# Mutating a minibinder against a Chryseobacterium DUF2511 protein

The starting design was an 88-residue helical minibinder against a DUF2511 domain-containing protein from Chryseobacterium. All structures and effects on binding were computed from predictions of the interface, and none was measured.

Target sequence: MSCNSTEHKTLKFTKANYNGKWPFSVSQVEIYCSGYSQIYCKADNGKTYALNGSAKGASHNDPSISKVEEIWLDDPDWEGLKISYGDFITQGLILCENR

Starting design: SLAEKFERKLEEEEKVIKEDPEAAKRFLILLKNLLKKVKDKKKAKKIAEEFLKLLEEAVKYWKKIPNNYGYKEALKIVKKLKKILKNA

Predicted starting complex, target first:
């Protein structure tokens, strides 16, 4: 079984090995870049999420792409804010440059 | 201080805020509360100006991204923040 019909370079991050606050309710994500700087993550729950504005725009009518808010944890130190996943956007953009 | 903690959180969120107007909206809500609560109004205004500068850079970027659905929402946030800064 191929990992998907379109092969992407990915970066894997796990809660167990992550250096910092883990931002998601899932334990593992694979970050990839597609299209014009579109950053997605495939979570260990089998779902794929759009992480940045370009991905959200490209996928907003695509039912196979889920809303990141489904797994995006509240920051316990900041009522009303989420734990940053900005590092994943940064790493995803590097993948865009290296594909 | 609360202002210093908020400034650090803004720095942590910079990439997400620049890429997601909903994250920026959440920060705007907390910034309005910060401006009312802190004793050091000058520090709070400086943080608000940093946030505005970040959003203005992000808006220029979002305008150029194909299918960036959040561009109009980002413009609304910038306008609200400018109004807050004028009145603070």
């Amino acid at each position: 079984m191929s990992c998907n019909s379109t092969e992407h370079k990915t970066l894997k991050f796990t809660k167990a090995n992550y250096n910092g606050k883990w931002p998601f309710s899932v334990s593992q994500v694979e970050i990839y870049c597609s299209g014009y700087s579109q950053i997605y993550c495939k979570a260990d729950n089998g779902k794929t999420y759009a992480l940045n504005g370009s991905a959200k725009g490209a996928s907003h009518n695509d039912p196979s792409i889920s809303k990141v808010e489904e797994i995006w944890l509240d920051d316990p130190d900041w009522e009303g804010l989420k734990i940053s996943y900005g590092d994943f956007i940064t790493q995803g953009l590097i993948l865009c440059e290296n594909r | 201080s609360l202002a210093e903690k908020f400034e650090r959180k803004l720095e942590e969120e910079e990439k997400v805020i620049k890429e997601d107007p909903e994250a920026a909206k959440r920060f705007l809500i907390l910034l309005k509360n910060l401006l009312k609560k802190v004793k050091d109004k000058k520090k709070a205004k400086k943080i608000a100006e940093e946030f505005l500068k970040l959003l203005e850079e992000a808006v220029k970027y979002w305008k150029k991204i194909p299918n960036n659905y959040g561009y109009k929402e980002a413009l609304k946030i910038v306008k609200k923040l400018k109004k807050i800064l004028k009145n603070a």

In helix 1, binder L2, K5, F6 and K9 gathered around target W78, and K9 formed a salt bridge with target D75. In helix 2, binder F27 and L30 covered target L81, while R26 paired with target E69. Between these helices, binder V16 rested on target W72 and Y85, E19 hydrogen-bonded to target N52 and G53, and D20 paired with target K56. A later binder loop, I65 to Y69, lay near target S54 to G57.

Below, residues belong to the binder unless marked as the target's.

## 1. K18S and K76E

With K18S and K76E, the complex was predicted to form more readily than with the starting design. Neither position held a target contact before or after, so the effect may have been indirect. Elsewhere, Y61 gained a hydrogen bond to target S54, and I65 and P66 reached target G53 and A58, respectively. Both mutations were kept.

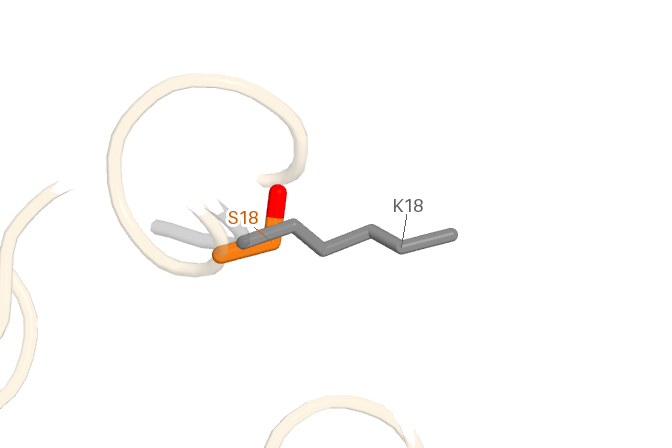
Binder K18S, with the old side chain gray and the new one orange; target residues, otherwise blue, are too distant to be drawn. Each close-up shows one of several predicted models, with close polar atoms joined by dashes; the text follows the consensus of the predictions, so the two can differ.

## 2. V16G and D20T

V16G and D20T in the binder's first loop strengthened predicted binding. Position 16 left target W72 and Y85 and made a backbone hydrogen bond to target T90. Position 20 gave up its salt bridge with target K56, but escaped the like charge of target E69 and settled against target I89.

The pose shifted. R26 hydrogen-bonded to the target K82 backbone in place of K9, and I29 met target L81. A smaller, less charged loop may have allowed this seating. The variant became the best design so far.

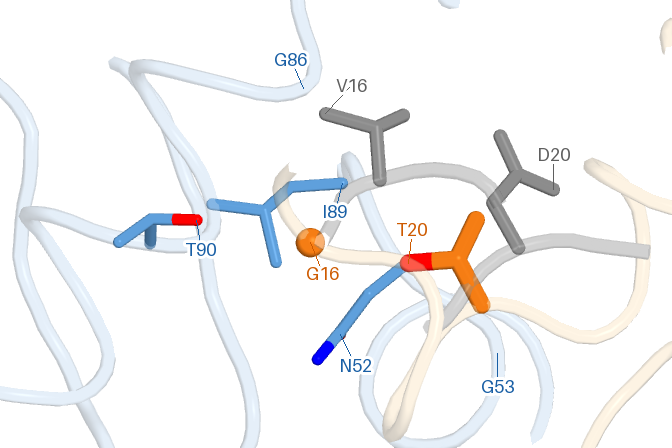
V16G and D20T near target N52, G53, G86, I89 and T90, with the old binder laid onto the new pose.

## 3. A3I and I17L

For A3I with I17L, the predicted call was reduced binding. Neither site engaged the target in either form, and a new contact between T20 and target N52 did not explain the decline. The pair was dropped.

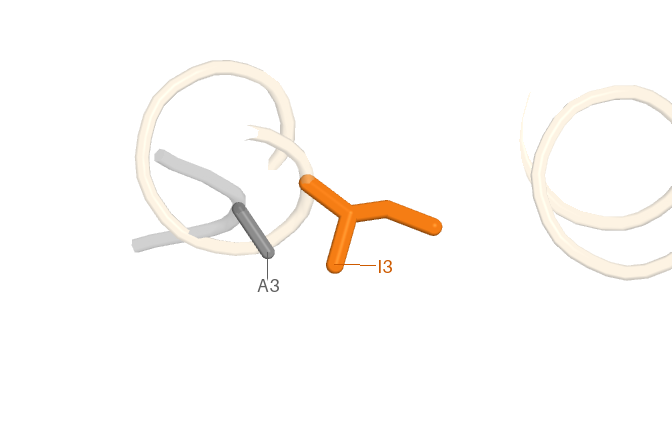
A3I, with no target residue close enough to draw.

## 4. E22N and N33E

After E22N and N33E, predicted affinity was far lower, and the binder could not be placed reliably. E22 had formed a salt bridge with target K56, which neutral asparagine cannot do, while N33 had no steady partner. Losing that charge pair was a plausible cause, though not isolated. Neither mutation was kept.

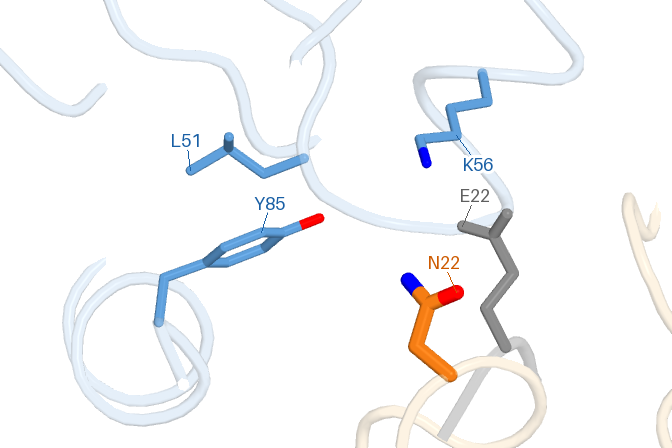
E22N laid onto the earlier pose, near target L51, K56 and Y85.

## 5. F6L and E19M

F6L with E19M was computed to be strongly unfavorable for binding and was discarded. No dependable pose emerged. F6 had rested against target W78, and E19 had touched target L93 while bonding backbone to backbone with target G53. Losing either the aromatic ring or the loop's glutamate could have been responsible.

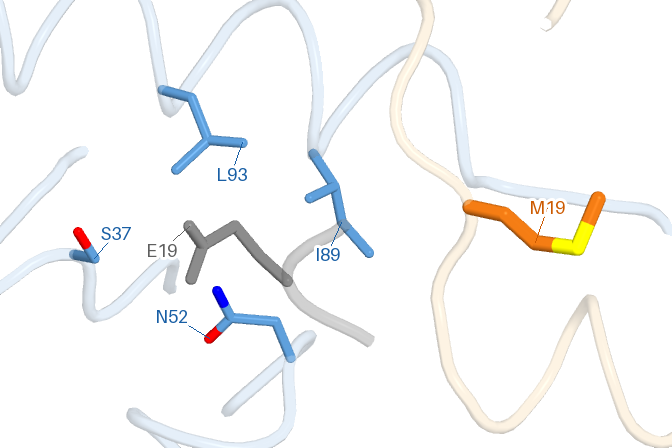
E19M laid onto the earlier pose, near target S37, N52, I89 and L93.

## 6. G16V and V78I

G16V with V78I was modelled as a probable impairment and was not kept. Valine returned to target W72 and Y85 at the cost of the hydrogen bond to target T90, while position 78 stayed out of contact. The pose shifted, undoing the gains of R26 and I29 in variant 2. This reversal suggested that glycine at 16 permitted the preferred seating.

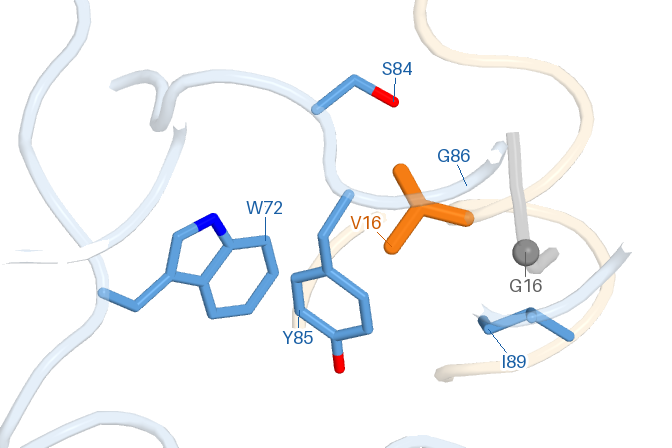
G16V near target W72, S84, Y85, G86 and I89, with the old binder laid onto the new pose.

## 7. E19I and T20S

With E19I and T20S, the complex was expected to form far less readily, and its arrangement was uncertain. Branched isoleucine may have strained the loop where it bonded to target G53, and serine lacks a methyl group that T20 could offer target I89. Both were rejected.

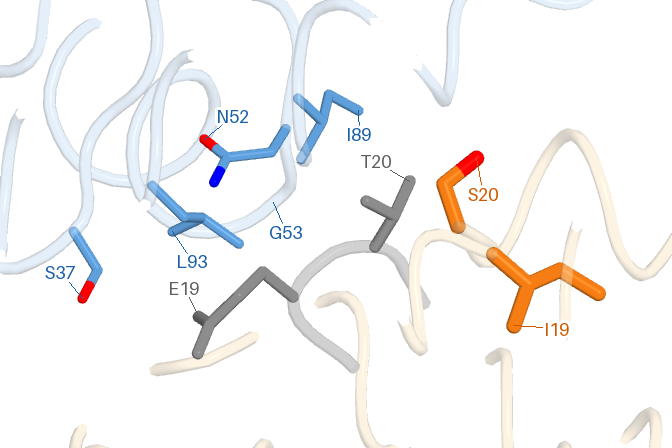
E19I and T20S laid onto the earlier pose, near target S37, N52, G53, I89 and L93.

## 8. A3V and E49K

A3V in helix 1 and E49K in helix 3 strengthened predicted binding. Neither site had a steady target contact before or after. E12 newly leaned on target S84, but the contacts offered little explanation beyond that. This variant became the best design so far.

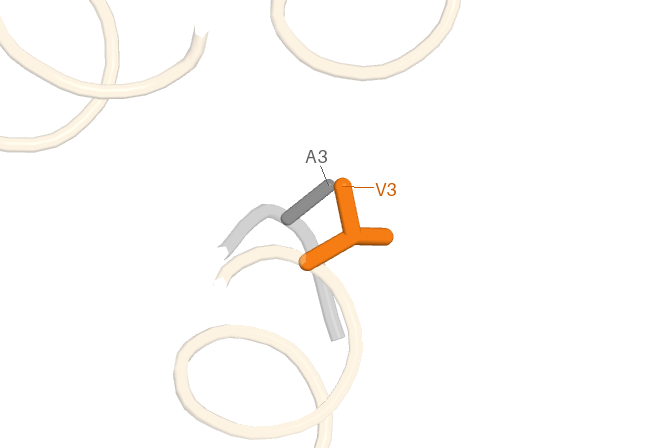
A3V, with no target residue close enough to draw.

## 9. I17Y and A23E

For I17Y with A23E, the predicted call was sharply reduced binding. Both sites had been free of steady contacts; now Y17 grazed target I89 and E23 grazed target W72. E12 lost target S84, and K15 lost target G86 and D87, perhaps because the larger side chains displaced the binder locally. The pair was dropped.

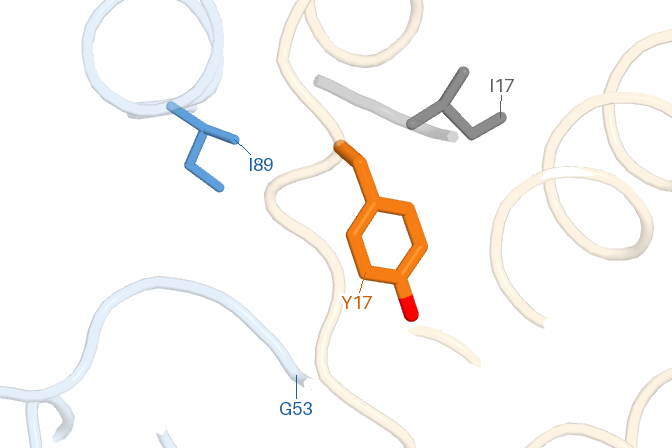
I17Y near target G53 and I89.

## 10. A23E and N87E

After A23E and N87E, computed affinity was much lower. Unlike alanine, E23 pressed against target W72, while position 87 remained off the interface. K9 regained target L81 and K82, but G16 lost its bond to target T90. A larger, charged group seemed poorly suited beside the tryptophan. Neither mutation was kept.

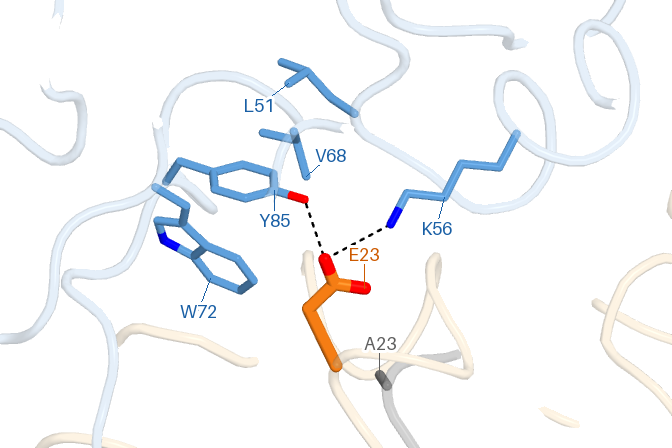
A23E near target L51, K56, V68, W72 and Y85, with the old binder laid onto the new pose.

## 11. E57T and K64E

E57T with K64E was predicted to be unfavorable for binding and was set aside. These helix 3 positions had no lasting target contacts in either design, so the interface did not explain the result.

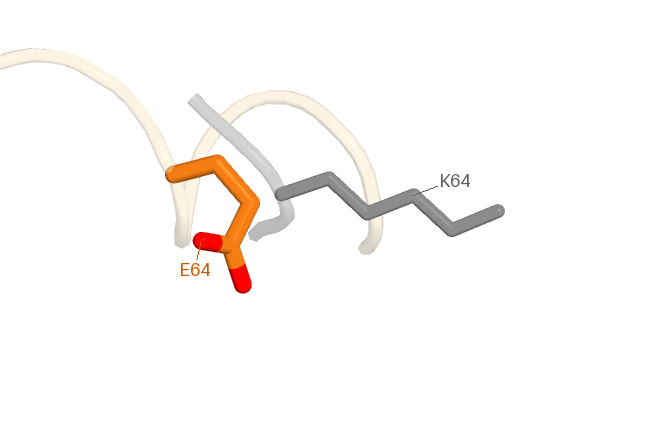
K64E, with no target residue close enough to draw.

## 12. A23E and K45E

A23E with K45E was modelled as a probable severe impairment, with no trustworthy pose, and was discarded. Neither original residue had held the target. A23E had now fared badly alongside three different mutations, implicating glutamate at 23, although it was never tried alone.

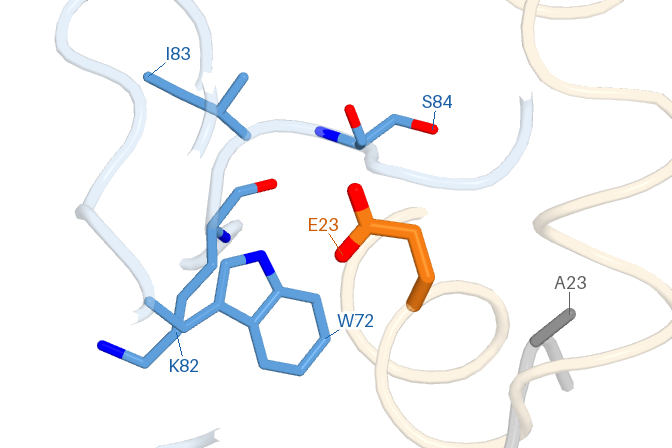
A23E laid onto the earlier pose, near target W72, K82, I83 and S84.

## 13. K9E and R26N

With K9E and R26N, the complex was predicted to form much less readily, and the pose was unresolved. K9 had paired with target D75, which glutamate would likely repel. R26 had spanned target L81, S84 and the K82 backbone, probably too long a reach for asparagine. Both were rejected.

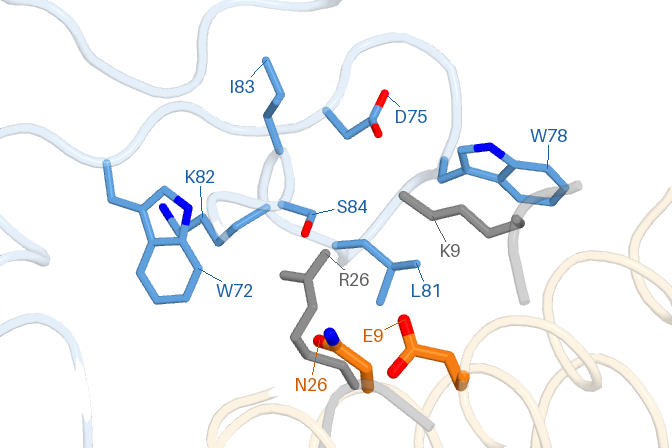
R26N and K9E near target W72, D75, W78, L81, K82, I83 and S84.

## 14. F6I and L30K

F6I in helix 1 and L30K in helix 2 greatly weakened predicted binding, leaving no reliable placement. F6 and L30 had both lain against target W78, and L30 also against target L81. Removing a ring and adding a charge probably spoiled this hydrophobic cluster. The pair was dropped.

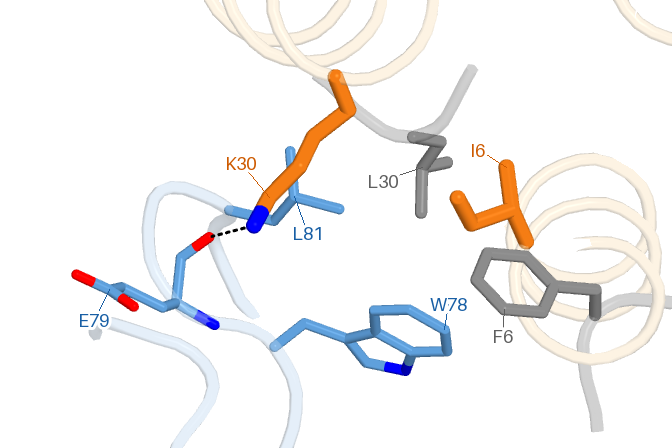
L30K and F6I near target W78, E79 and L81.

## 15. K5R and E12V

For K5R with E12V, the predicted call was greatly reduced binding. R5 stayed on target W78 and added a hydrogen bond to the target D77 backbone, but V12 only brushed target S84, where E12 had rested. E19, T20 and N68 lost target L93, I89 and G53, respectively. These losses apparently outweighed the new bond, and neither mutation was kept.

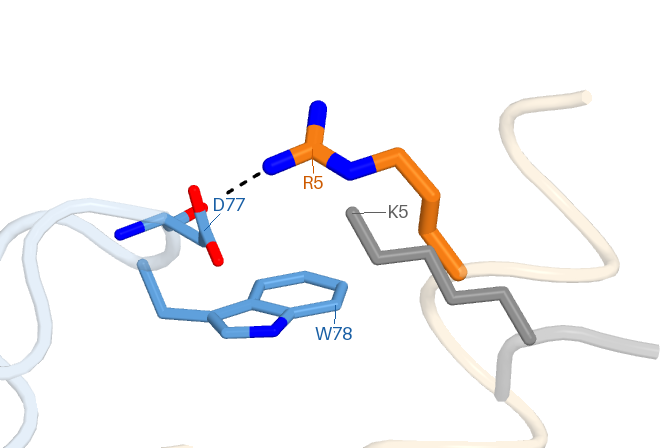
K5R near target D77 and W78.

## 16. E13D and R26N

After E13D and R26N, expected affinity was far lower. Position 13 remained marginal, skimming target K82 as well as S84. N26 lacked arginine's bond to the target K82 backbone and scarcely reached target G80 and L81. The pose shifted, and G16 lost target T90. As in variant 13, asparagine seemed too short. Both were discarded.

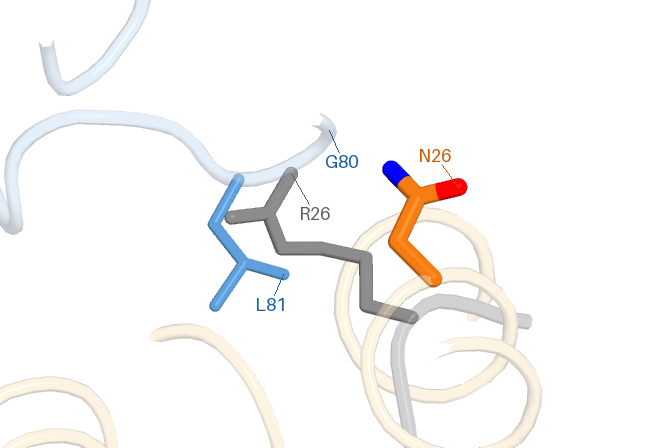
R26N near target G80 and L81, with the old binder laid onto the new pose.

## 17. E19F and I29V

E19F with I29V was computed to be highly unfavorable for binding, gave no settled pose and was rejected. Phenylalanine may have crowded the site E19 had occupied by target G53 and L93, while valine shortened a side chain that had covered target G80 and L81.

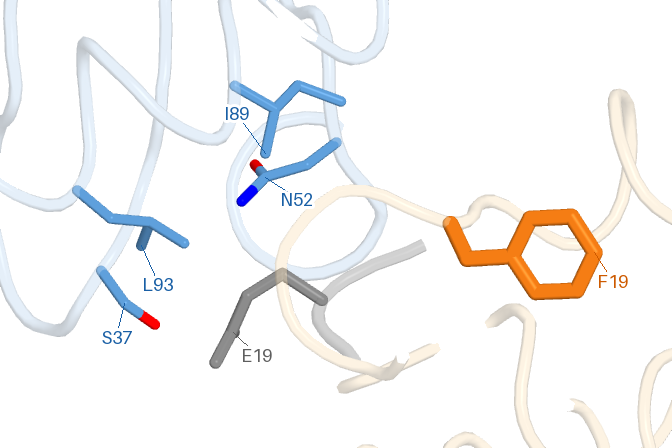
E19F laid onto the earlier pose, near target S37, N52, I89 and L93.

## 18. K9A and E19Y

K9A with E19Y was modelled as a probable major impairment, with the binder's position undetermined. Alanine could not retain the salt bridge to target D75 and offered target W78 less surface. Tyrosine, like the other replacements for E19, put a more hydrophobic, uncharged residue in the loop by target G53. Neither was carried forward.

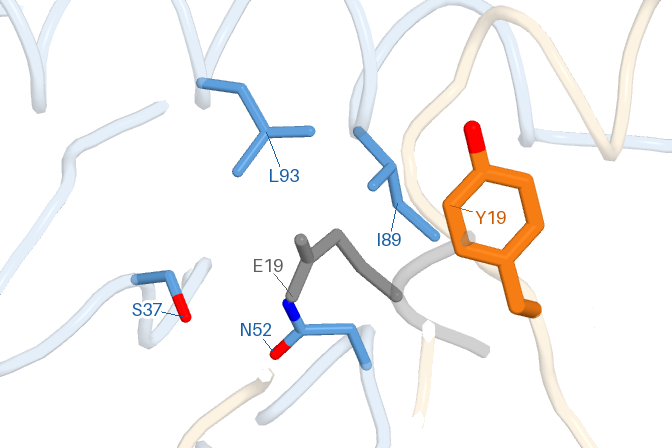
E19Y laid onto the earlier pose, near target S37, N52, I89 and L93.

## The final design

Variant 8 was the best overall, carrying A3V, V16G, K18S, D20T, E49K and K76E. It was predicted to bind far better than the starting design, with a confidently modelled interface.

Final sequence: SLVEKFERKLEEEEKGISETPEAAKRFLILLKNLLKKVKDKKKAKKIAKEFLKLLEEAVKYWKKIPNNYGYKEALEIVKKLKKILKNA

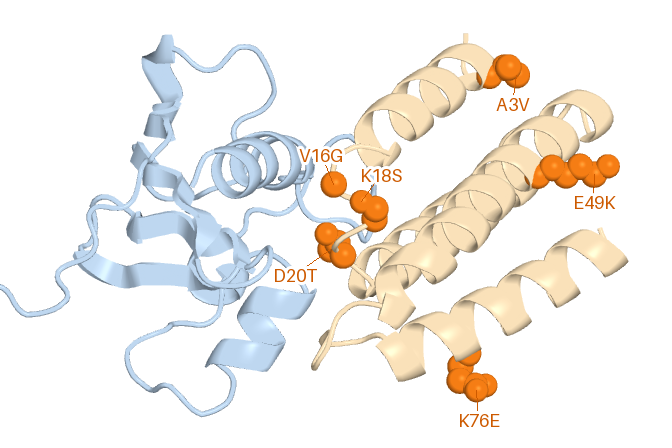
The final complex, with the target pale blue, the binder pale orange and side chains that differ from the start as orange spheres.

## What this target wants from a binder

The predictions favored hydrophobic cover for target W78 and L81, supplied by F6, I29 and L30. Around it they favored long, charged side chains: K9 for target D75, R26 for the target K82 backbone, E12 against target S84 and E22 for target K56. In the first loop they preferred glycine at 16 by target T90, glutamate at 19 by target G53 and L93, and threonine at 20 against target I89. The I65 to Y69 loop also contacted the target but was never mutated.

Changes to avoid, by these predictions, were glutamate at 23, hydrophobic replacements at 19, a short side chain at 26, loss of the positive charge at 9 and lysine at 30. Because mutations always came in pairs, each single-position preference remained an inference.